Mutations in a minibinder against KhpA

Our target was the RNA-binding protein KhpA from Candidatus Coatesbacteria.

The target sequence, possibly one domain of the protein, was: MITEYQTNEESKLEEMVKYIVSRVVDHPEMVMVQIDNENDIIHVTLEVDKNDLGKVIGRSGTTAWALRTLIQAVAMKLGKRASFKIVE

The starting minibinder, our first reference, was: EEEEEEEIEELERRLSRAARREGVSEEEFEYMRSIAEDILPDMSPEIAREVYRAAYELLAKIAERRR

Structure prediction before any mutation:
Amino acid sequence: MITEYQTNEESKLEEMVKYIVSRVVDHPEMVMVQIDNENDIIHVTLEVDKNDLGKVIGRSGTTAWALRTLIQAVAMKLGKRASFKIVE
Amino acid sequence: EEEEEEEIEELERRLSRAARREGVSEEEFEYMRSIAEDILPDMSPEIAREVYRAAYELLAKIAERRR
Repeated sequence: MITEYQTNEESKLEEMVKYIVSRVVDHPEMVMVQIDNENDIIHVTLEVDKNDLGKVIGRSGTTAWALRTLIQAVAMKLGKRASFKIVE
Repeated sequence: EEEEEEEIEELERRLSRAARREGVSEEEFEYMRSIAEDILPDMSPEIAREVYRAAYELLAKIAERRR
């Protein structure tokens, strides 16, 4: 019940990450995205089922790179930097 | 100058063709396209290309899951 205090733009970022990751993994019901906004930095934390970690990282990290690139671009539009972490 | 705009349009067409060919739904394609378009107005062409490449990579991963 904390979504009442999120901005529309932070909610859109969370939805974007959930949308993409849920379609890449085998266990979309285990996908959790946490957004923490600290002044100039938006911290994005992604949790997935242990067996899906390889899918969100991708060969040579290419999937994680693509996720980070989009997250950083959205944050930059908001005038902020972004941190993206996948929980292992 | 105009070459960079044509390159971005070509990347967008490649995204559309990949979505149709690989089994990505129209809704998935439109969602990724809308994210890229929302970002574009305030970005250099270089950053825009990077965003479209990232979007393409993610659509390809979604399609790969369906094979």

Every structure and change in binding here was predicted by computer, not measured.

We began with M32I, whose predicted hold on the target was about as firm as that of the reference. In the binder's second helix, M32 had rested against target I20, whereas isoleucine found no steady partner. That contact seemed dispensable, at least here. The reference kept methionine.

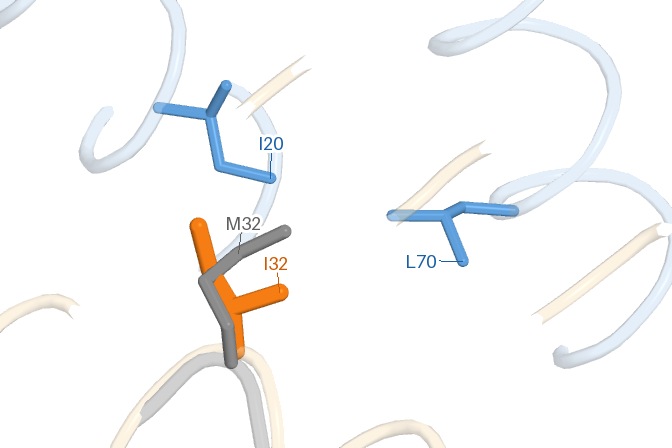
Binder mutation M32I beside target I20 and L70, with the old side chain in gray, the new one in orange and target residues in blue. Only one of the repeated predictions is pictured each time, with dashes for its possible hydrogen bonds; the text counts only contacts that most of the models share.

With E57D in place, the binder matched the reference in predicted binding. From the third helix, E57 had hydrogen-bonded to target T62 and lain against T62 and A66. Aspartate, one carbon shorter, only grazed A66, and binder A54 also lost touch with target W65. Apparently the hydrogen bond added little, as often happens when water can take its place. We stayed with glutamate.

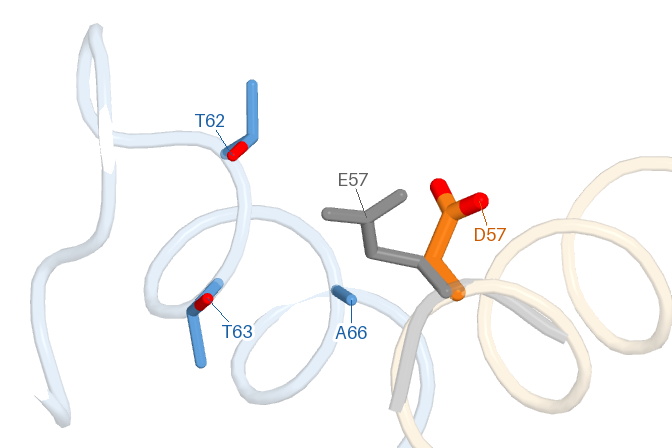
Binder mutation E57D with target T62, T63 and A66.

Consider next D38N+R65K, which left the computed affinity about where it had been. In the second helix, asparagine preserved the hydrogen bond from D38 to the backbone of target K77 but gave up the salt bridge. In the third, lysine stayed against target V24 and V25, trading the arginine's hydrogen bond to the V25 backbone for packing and a salt bridge with D26. A loss and a gain may have cancelled, or both may have been small. Neither mutation was kept.

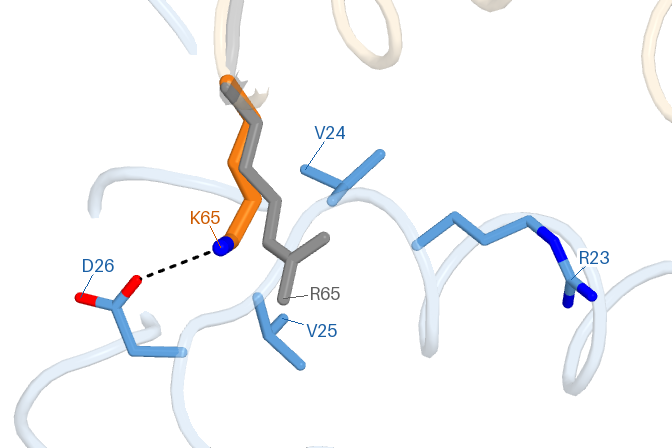
Binder mutation R65K with target R23, V24, V25 and D26.

Judged against the reference, the A54M design had a far looser predicted hold. The small alanine in the third helix had nestled among target W65, A66, T69 and L70. With methionine, the binder could not be placed reliably, so we had no new contacts to inspect. The likely explanation was that the helices approached too closely here to admit a long side chain. Alanine stayed.

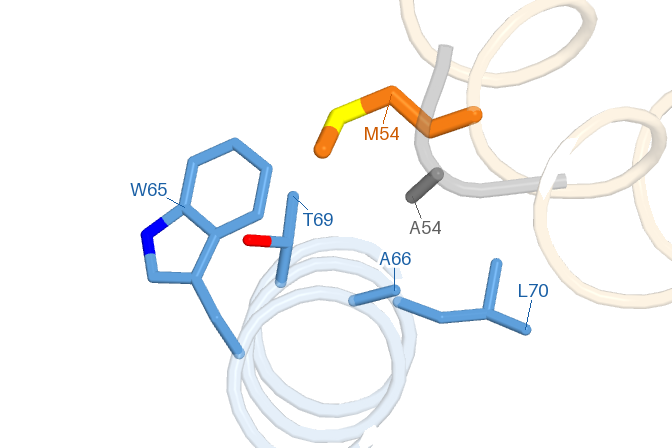
Binder mutation A54M with target W65, A66, T69 and L70.

Carrying K61L, the binder was predicted to do about as well as the reference. Leucine leaned on target T63 from the third helix, just as lysine had, suggesting that this contact needed only a stretch of hydrocarbon. Elsewhere, binder R53 met target W65, while binder E57 lost its hydrogen bond to target T62. We retained lysine.

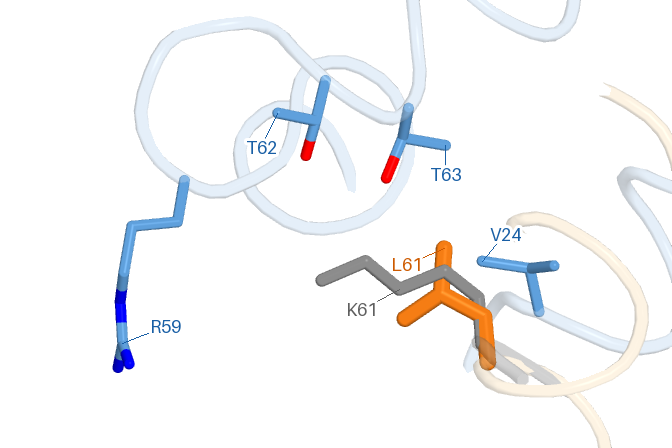
Binder mutation K61L with target V24, R59, T62 and T63.

Now take I39V+L58Y, which sharply lowered the predicted affinity. I39, in the second helix, had touched target A73, and L58, in the third, had sat in a hydrophobic patch formed by target I20, A66, L67 and L70. No trustworthy arrangement of the new complex emerged. A bulky tyrosine with a polar tip could plausibly have crowded that patch, but the shorter valine might also have cost some packing, and this design could not separate the two. Both were dropped.

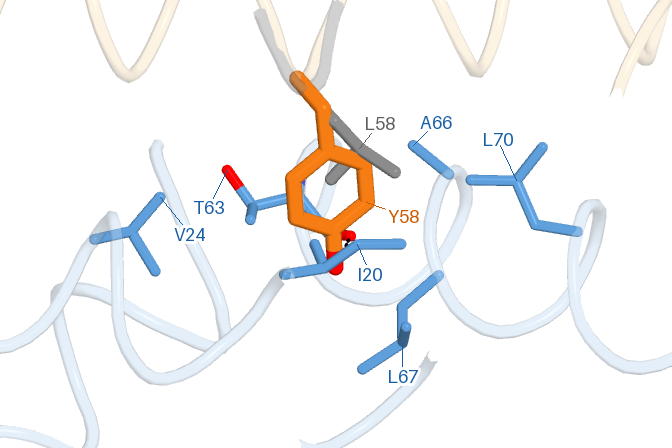
Binder mutation L58Y with target I20, V24, T63, A66, L67 and L70.

Compared with the reference, the E28D design had a firmer modelled grip. In the second helix, E28 had lain against target R23 and formed a salt bridge with it. Aspartate gave up the packing, kept the bridge and added a hydrogen bond to target Y19. Binder E27 now paired with R23 too, and binder R65 reached target K55. The shorter acid seemed to allow a better polar network around Y19 and R23. This design became the reference.

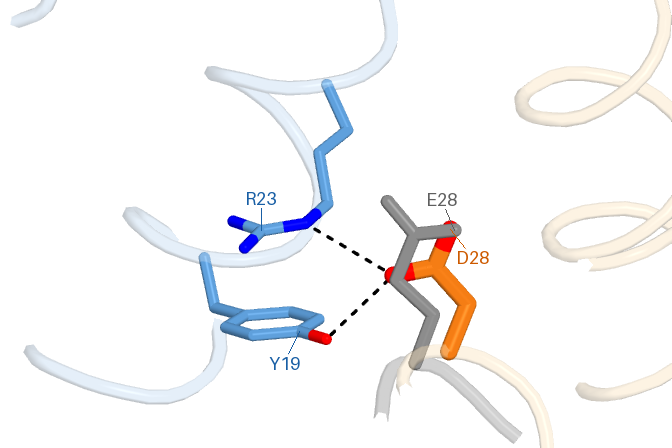
Binder mutation E28D with target Y19 and R23.

With A36V+R65Q added, the binder outperformed that reference in predicted binding. Position 36, in the second helix, had no lasting target contact before or after. In the reference, R65 had touched target V24 and K55, hydrogen-bonded to the V24 backbone and formed a salt bridge with D26. Glutamine stayed against V24 and hydrogen-bonded to D26, K55 and the V25 backbone. Meanwhile, binder M32 gained target L70 as binder A54 lost it, and binder K61 settled on target T63. An amide, able to both donate and accept hydrogen bonds, may have suited this site of mixed charges, although valine could have helped indirectly. Both mutations went forward.

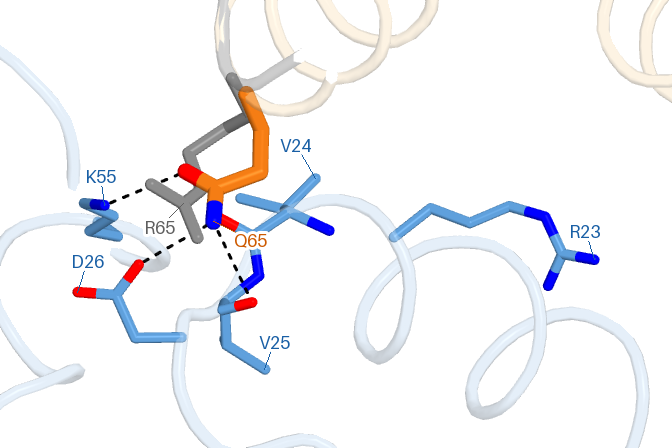
Binder mutation R65Q with target R23, V24, V25, D26 and K55.

Consider E50K, which neither raised nor lowered the expected affinity appreciably. Glutamate and lysine alike merely brushed target W65 and T69 from the third helix, and binder K61 shifted from target T63 to K55. So marginal a position was probably indifferent to charge. The reference was unchanged.

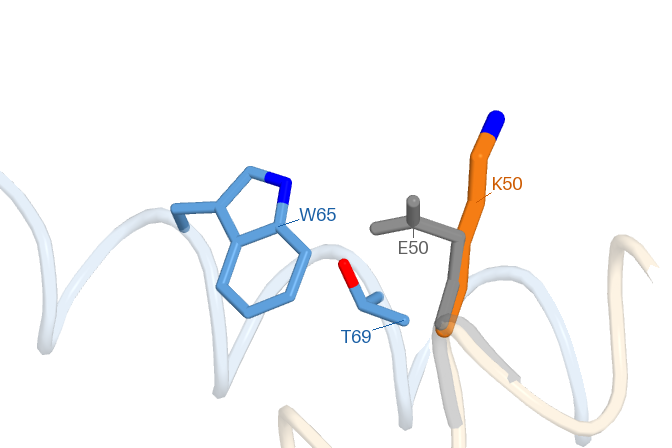
Binder mutation E50K with target W65 and T69.

Set against the reference, M32L+P45S had a looser predicted hold. M32 had spanned target I20 and L70, but leucine reached only I20. Position 45, in the third helix, made no stable target contact either way, and binder Y31 gained a hydrogen bond to the backbone of target M16. It was tempting to blame the lost packing, yet M32I had earlier shed its contact without a penalty. Replacing proline might instead have affected the binder's own shape, so the cause remained open. We kept neither mutation.

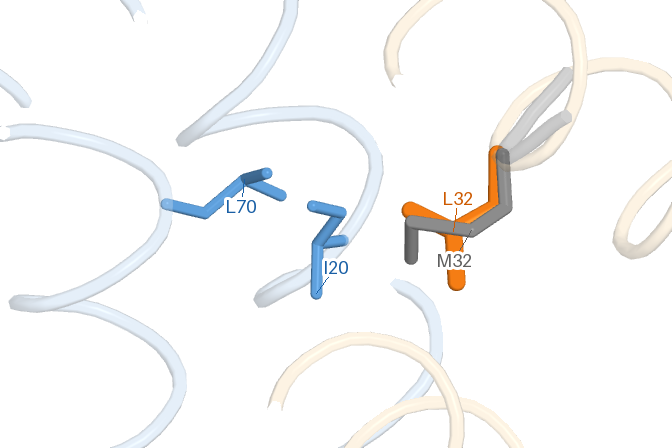
Binder mutation M32L with target I20 and L70.

With L58I in place, the binder was level with the reference in computed binding. Isoleucine met the same target residues as leucine, namely I20, A66, L67 and L70. The patch appeared to tolerate different branching when size and hydrophobicity were preserved. Leucine remained in the reference.

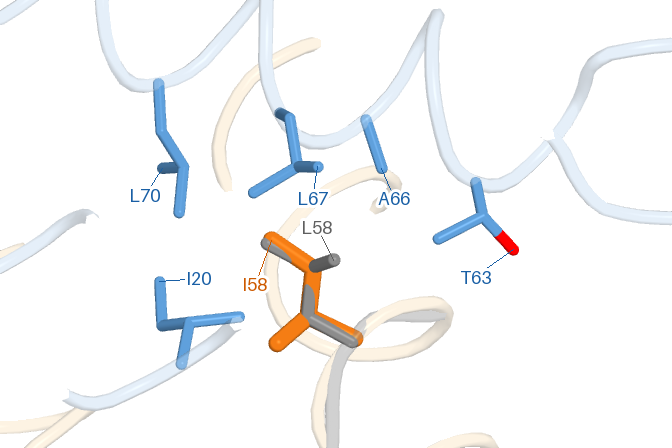
Binder mutation L58I with target I20, T63, A66, L67 and L70.

Then came E50K+A63G, with predicted affinity essentially unchanged. Position 50 again only skimmed target W65 and T69, and position 63, farther along the third helix, had no regular partner as alanine or glycine. Binder M43 gained contact with target M76, while target L70 passed from binder M32 to A54. These rearrangements seemed to amount to little, and we left both mutations behind.

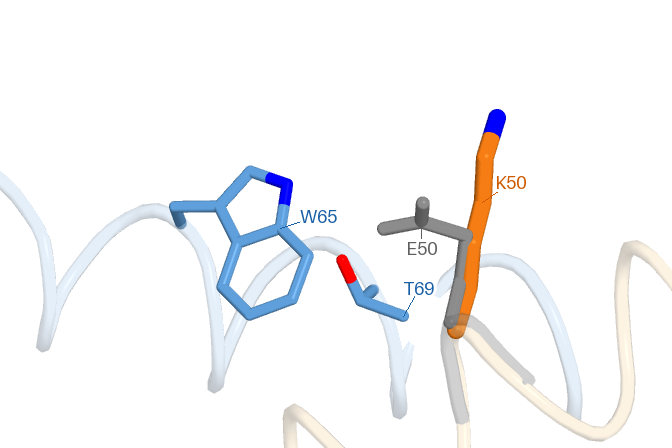
Binder mutation E50K, from E50K+A63G, with target W65 and T69.

Judged against the reference, the D38N design's modelled hold was neither firmer nor looser. In this reference, D38 had a hydrogen bond to the backbone of target K77 but no salt bridge, and asparagine made only glancing contact with K77. As the earlier paired design had hinted, the acid did not appear essential. The mutation was not adopted.

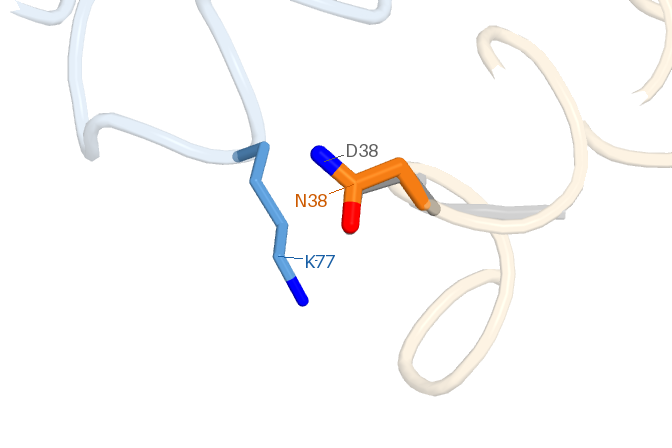
Binder mutation D38N with target K77.

With E1S in place, the binder surpassed the reference in predicted binding. Neither glutamate nor serine, in the loop at the very start of the chain, made steady contact with the target, so the contacts did not explain the gain. Removing a negative charge from a very acidic stretch might have mattered, but that was only a guess. This design became the reference.

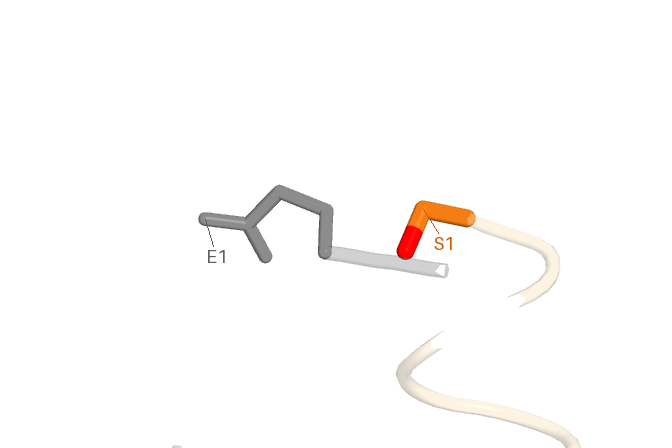
Binder mutation E1S, with the old binder laid onto the new pose and no target residue close enough to be drawn.

Now consider E50K+L58I, whose computed affinity was about that of the new reference. Lysine remained at the fringe of target W65 and T69. Isoleucine kept the contacts with target I20, A66 and L67 and added L70, which leucine had not held in this reference. Binder A54 also gained L70 as binder I35 lost it, and binder K61 met target V24 and K55. Mutations that had been neutral separately were thus neutral together, and neither was carried forward.

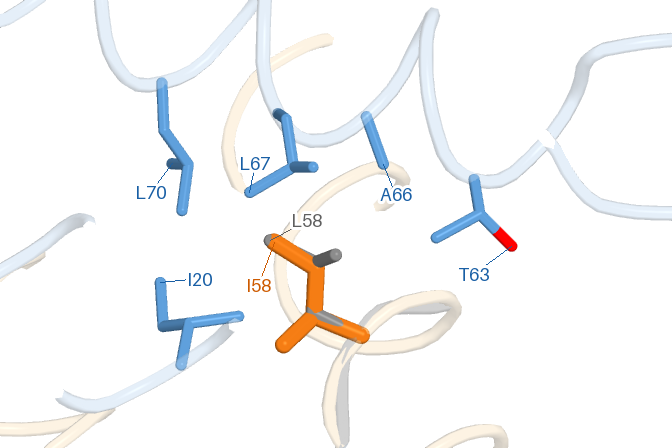
Binder mutation L58I, from E50K+L58I, with target I20, T63, A66, L67 and L70.

Beside the reference, the R53K design had much the same predicted grip. Both side chains lay against target W65 from the third helix. Either long, positively charged residue can suit an aromatic ring, which probably made them interchangeable here. We kept arginine.

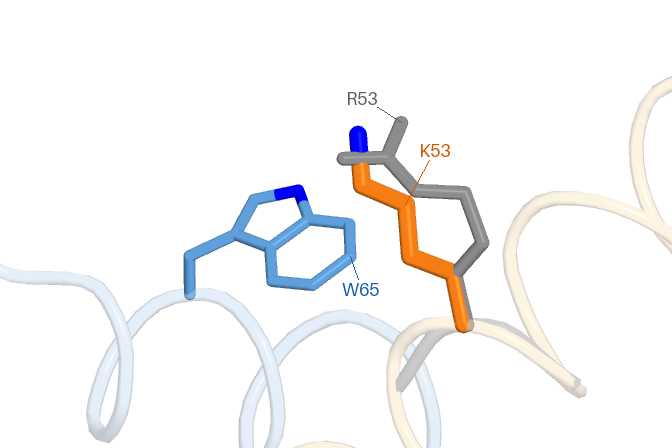
Binder mutation R53K with target W65.

With K61R+Q65K in place, the binder equalled the reference in predicted binding. Position 61 scarcely reached target V24 and T63 with either residue. At position 65, the glutamine's hydrogen bonds gave way to a salt bridge with target D26 and packing along V24, V25 and D26. One set of polar contacts may have replaced the other, which cautioned against crediting the earlier gain to glutamine alone. The reference stood.

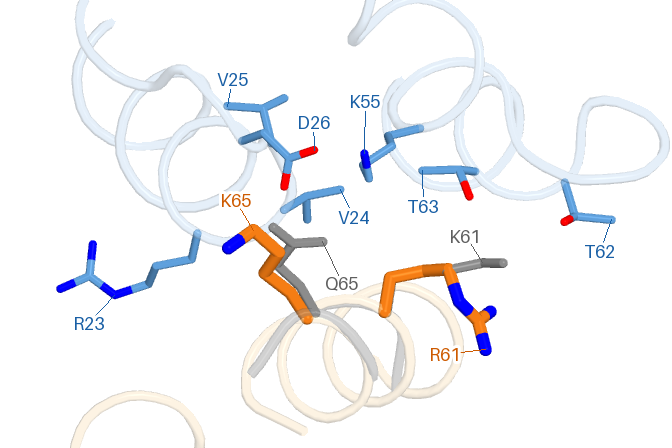
Binder mutations K61R+Q65K with target R23, V24, V25, D26, K55, T62 and T63.

The best design overall therefore carried E1S+E28D+A36V+R65Q. It had a confidently modelled interface and was predicted to bind far better than the starting design.

Its sequence was: SEEEEEEIEELERRLSRAARREGVSEEDFEYMRSIVEDILPDMSPEIAREVYRAAYELLAKIAEQRR

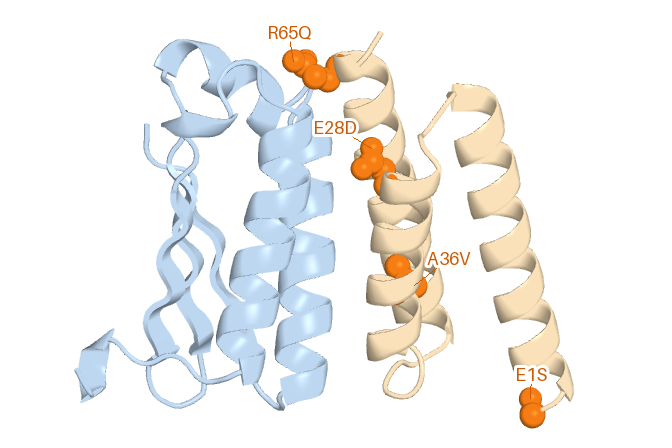
The whole final complex, with the target in pale blue, the binder in pale orange and the side chains that differ from the start as orange spheres.

So what did this target want from a binder? The predictions favored a closely fitted hydrophobic face on the second and third helices. Binder Y31, M32, I35, I39 and I47 covered a target surface that included M16, Y19, I20, L70, A73 and M76. Alongside them, the favored choices were a small alanine at binder position 54 and leucine or isoleucine at 58. Extra bulk there looked like the main thing to avoid, since the largest predicted losses came with A54M and I39V+L58Y. The pair M32L+P45S was also disfavored.

Around that face, the predictions favored aspartate at binder position 28, engaging target Y19 and R23, and a long polar residue at 65 to meet the target's V24 to D26 stretch. Glutamine there improved predicted binding together with valine at 36, though lysine did about as well in the pairs tried. Binder positions 38, 50, 53, 57 and 61 tolerated the mutations made without benefiting from them. Serine was favored over glutamate at position 1, for reasons the interface did not reveal.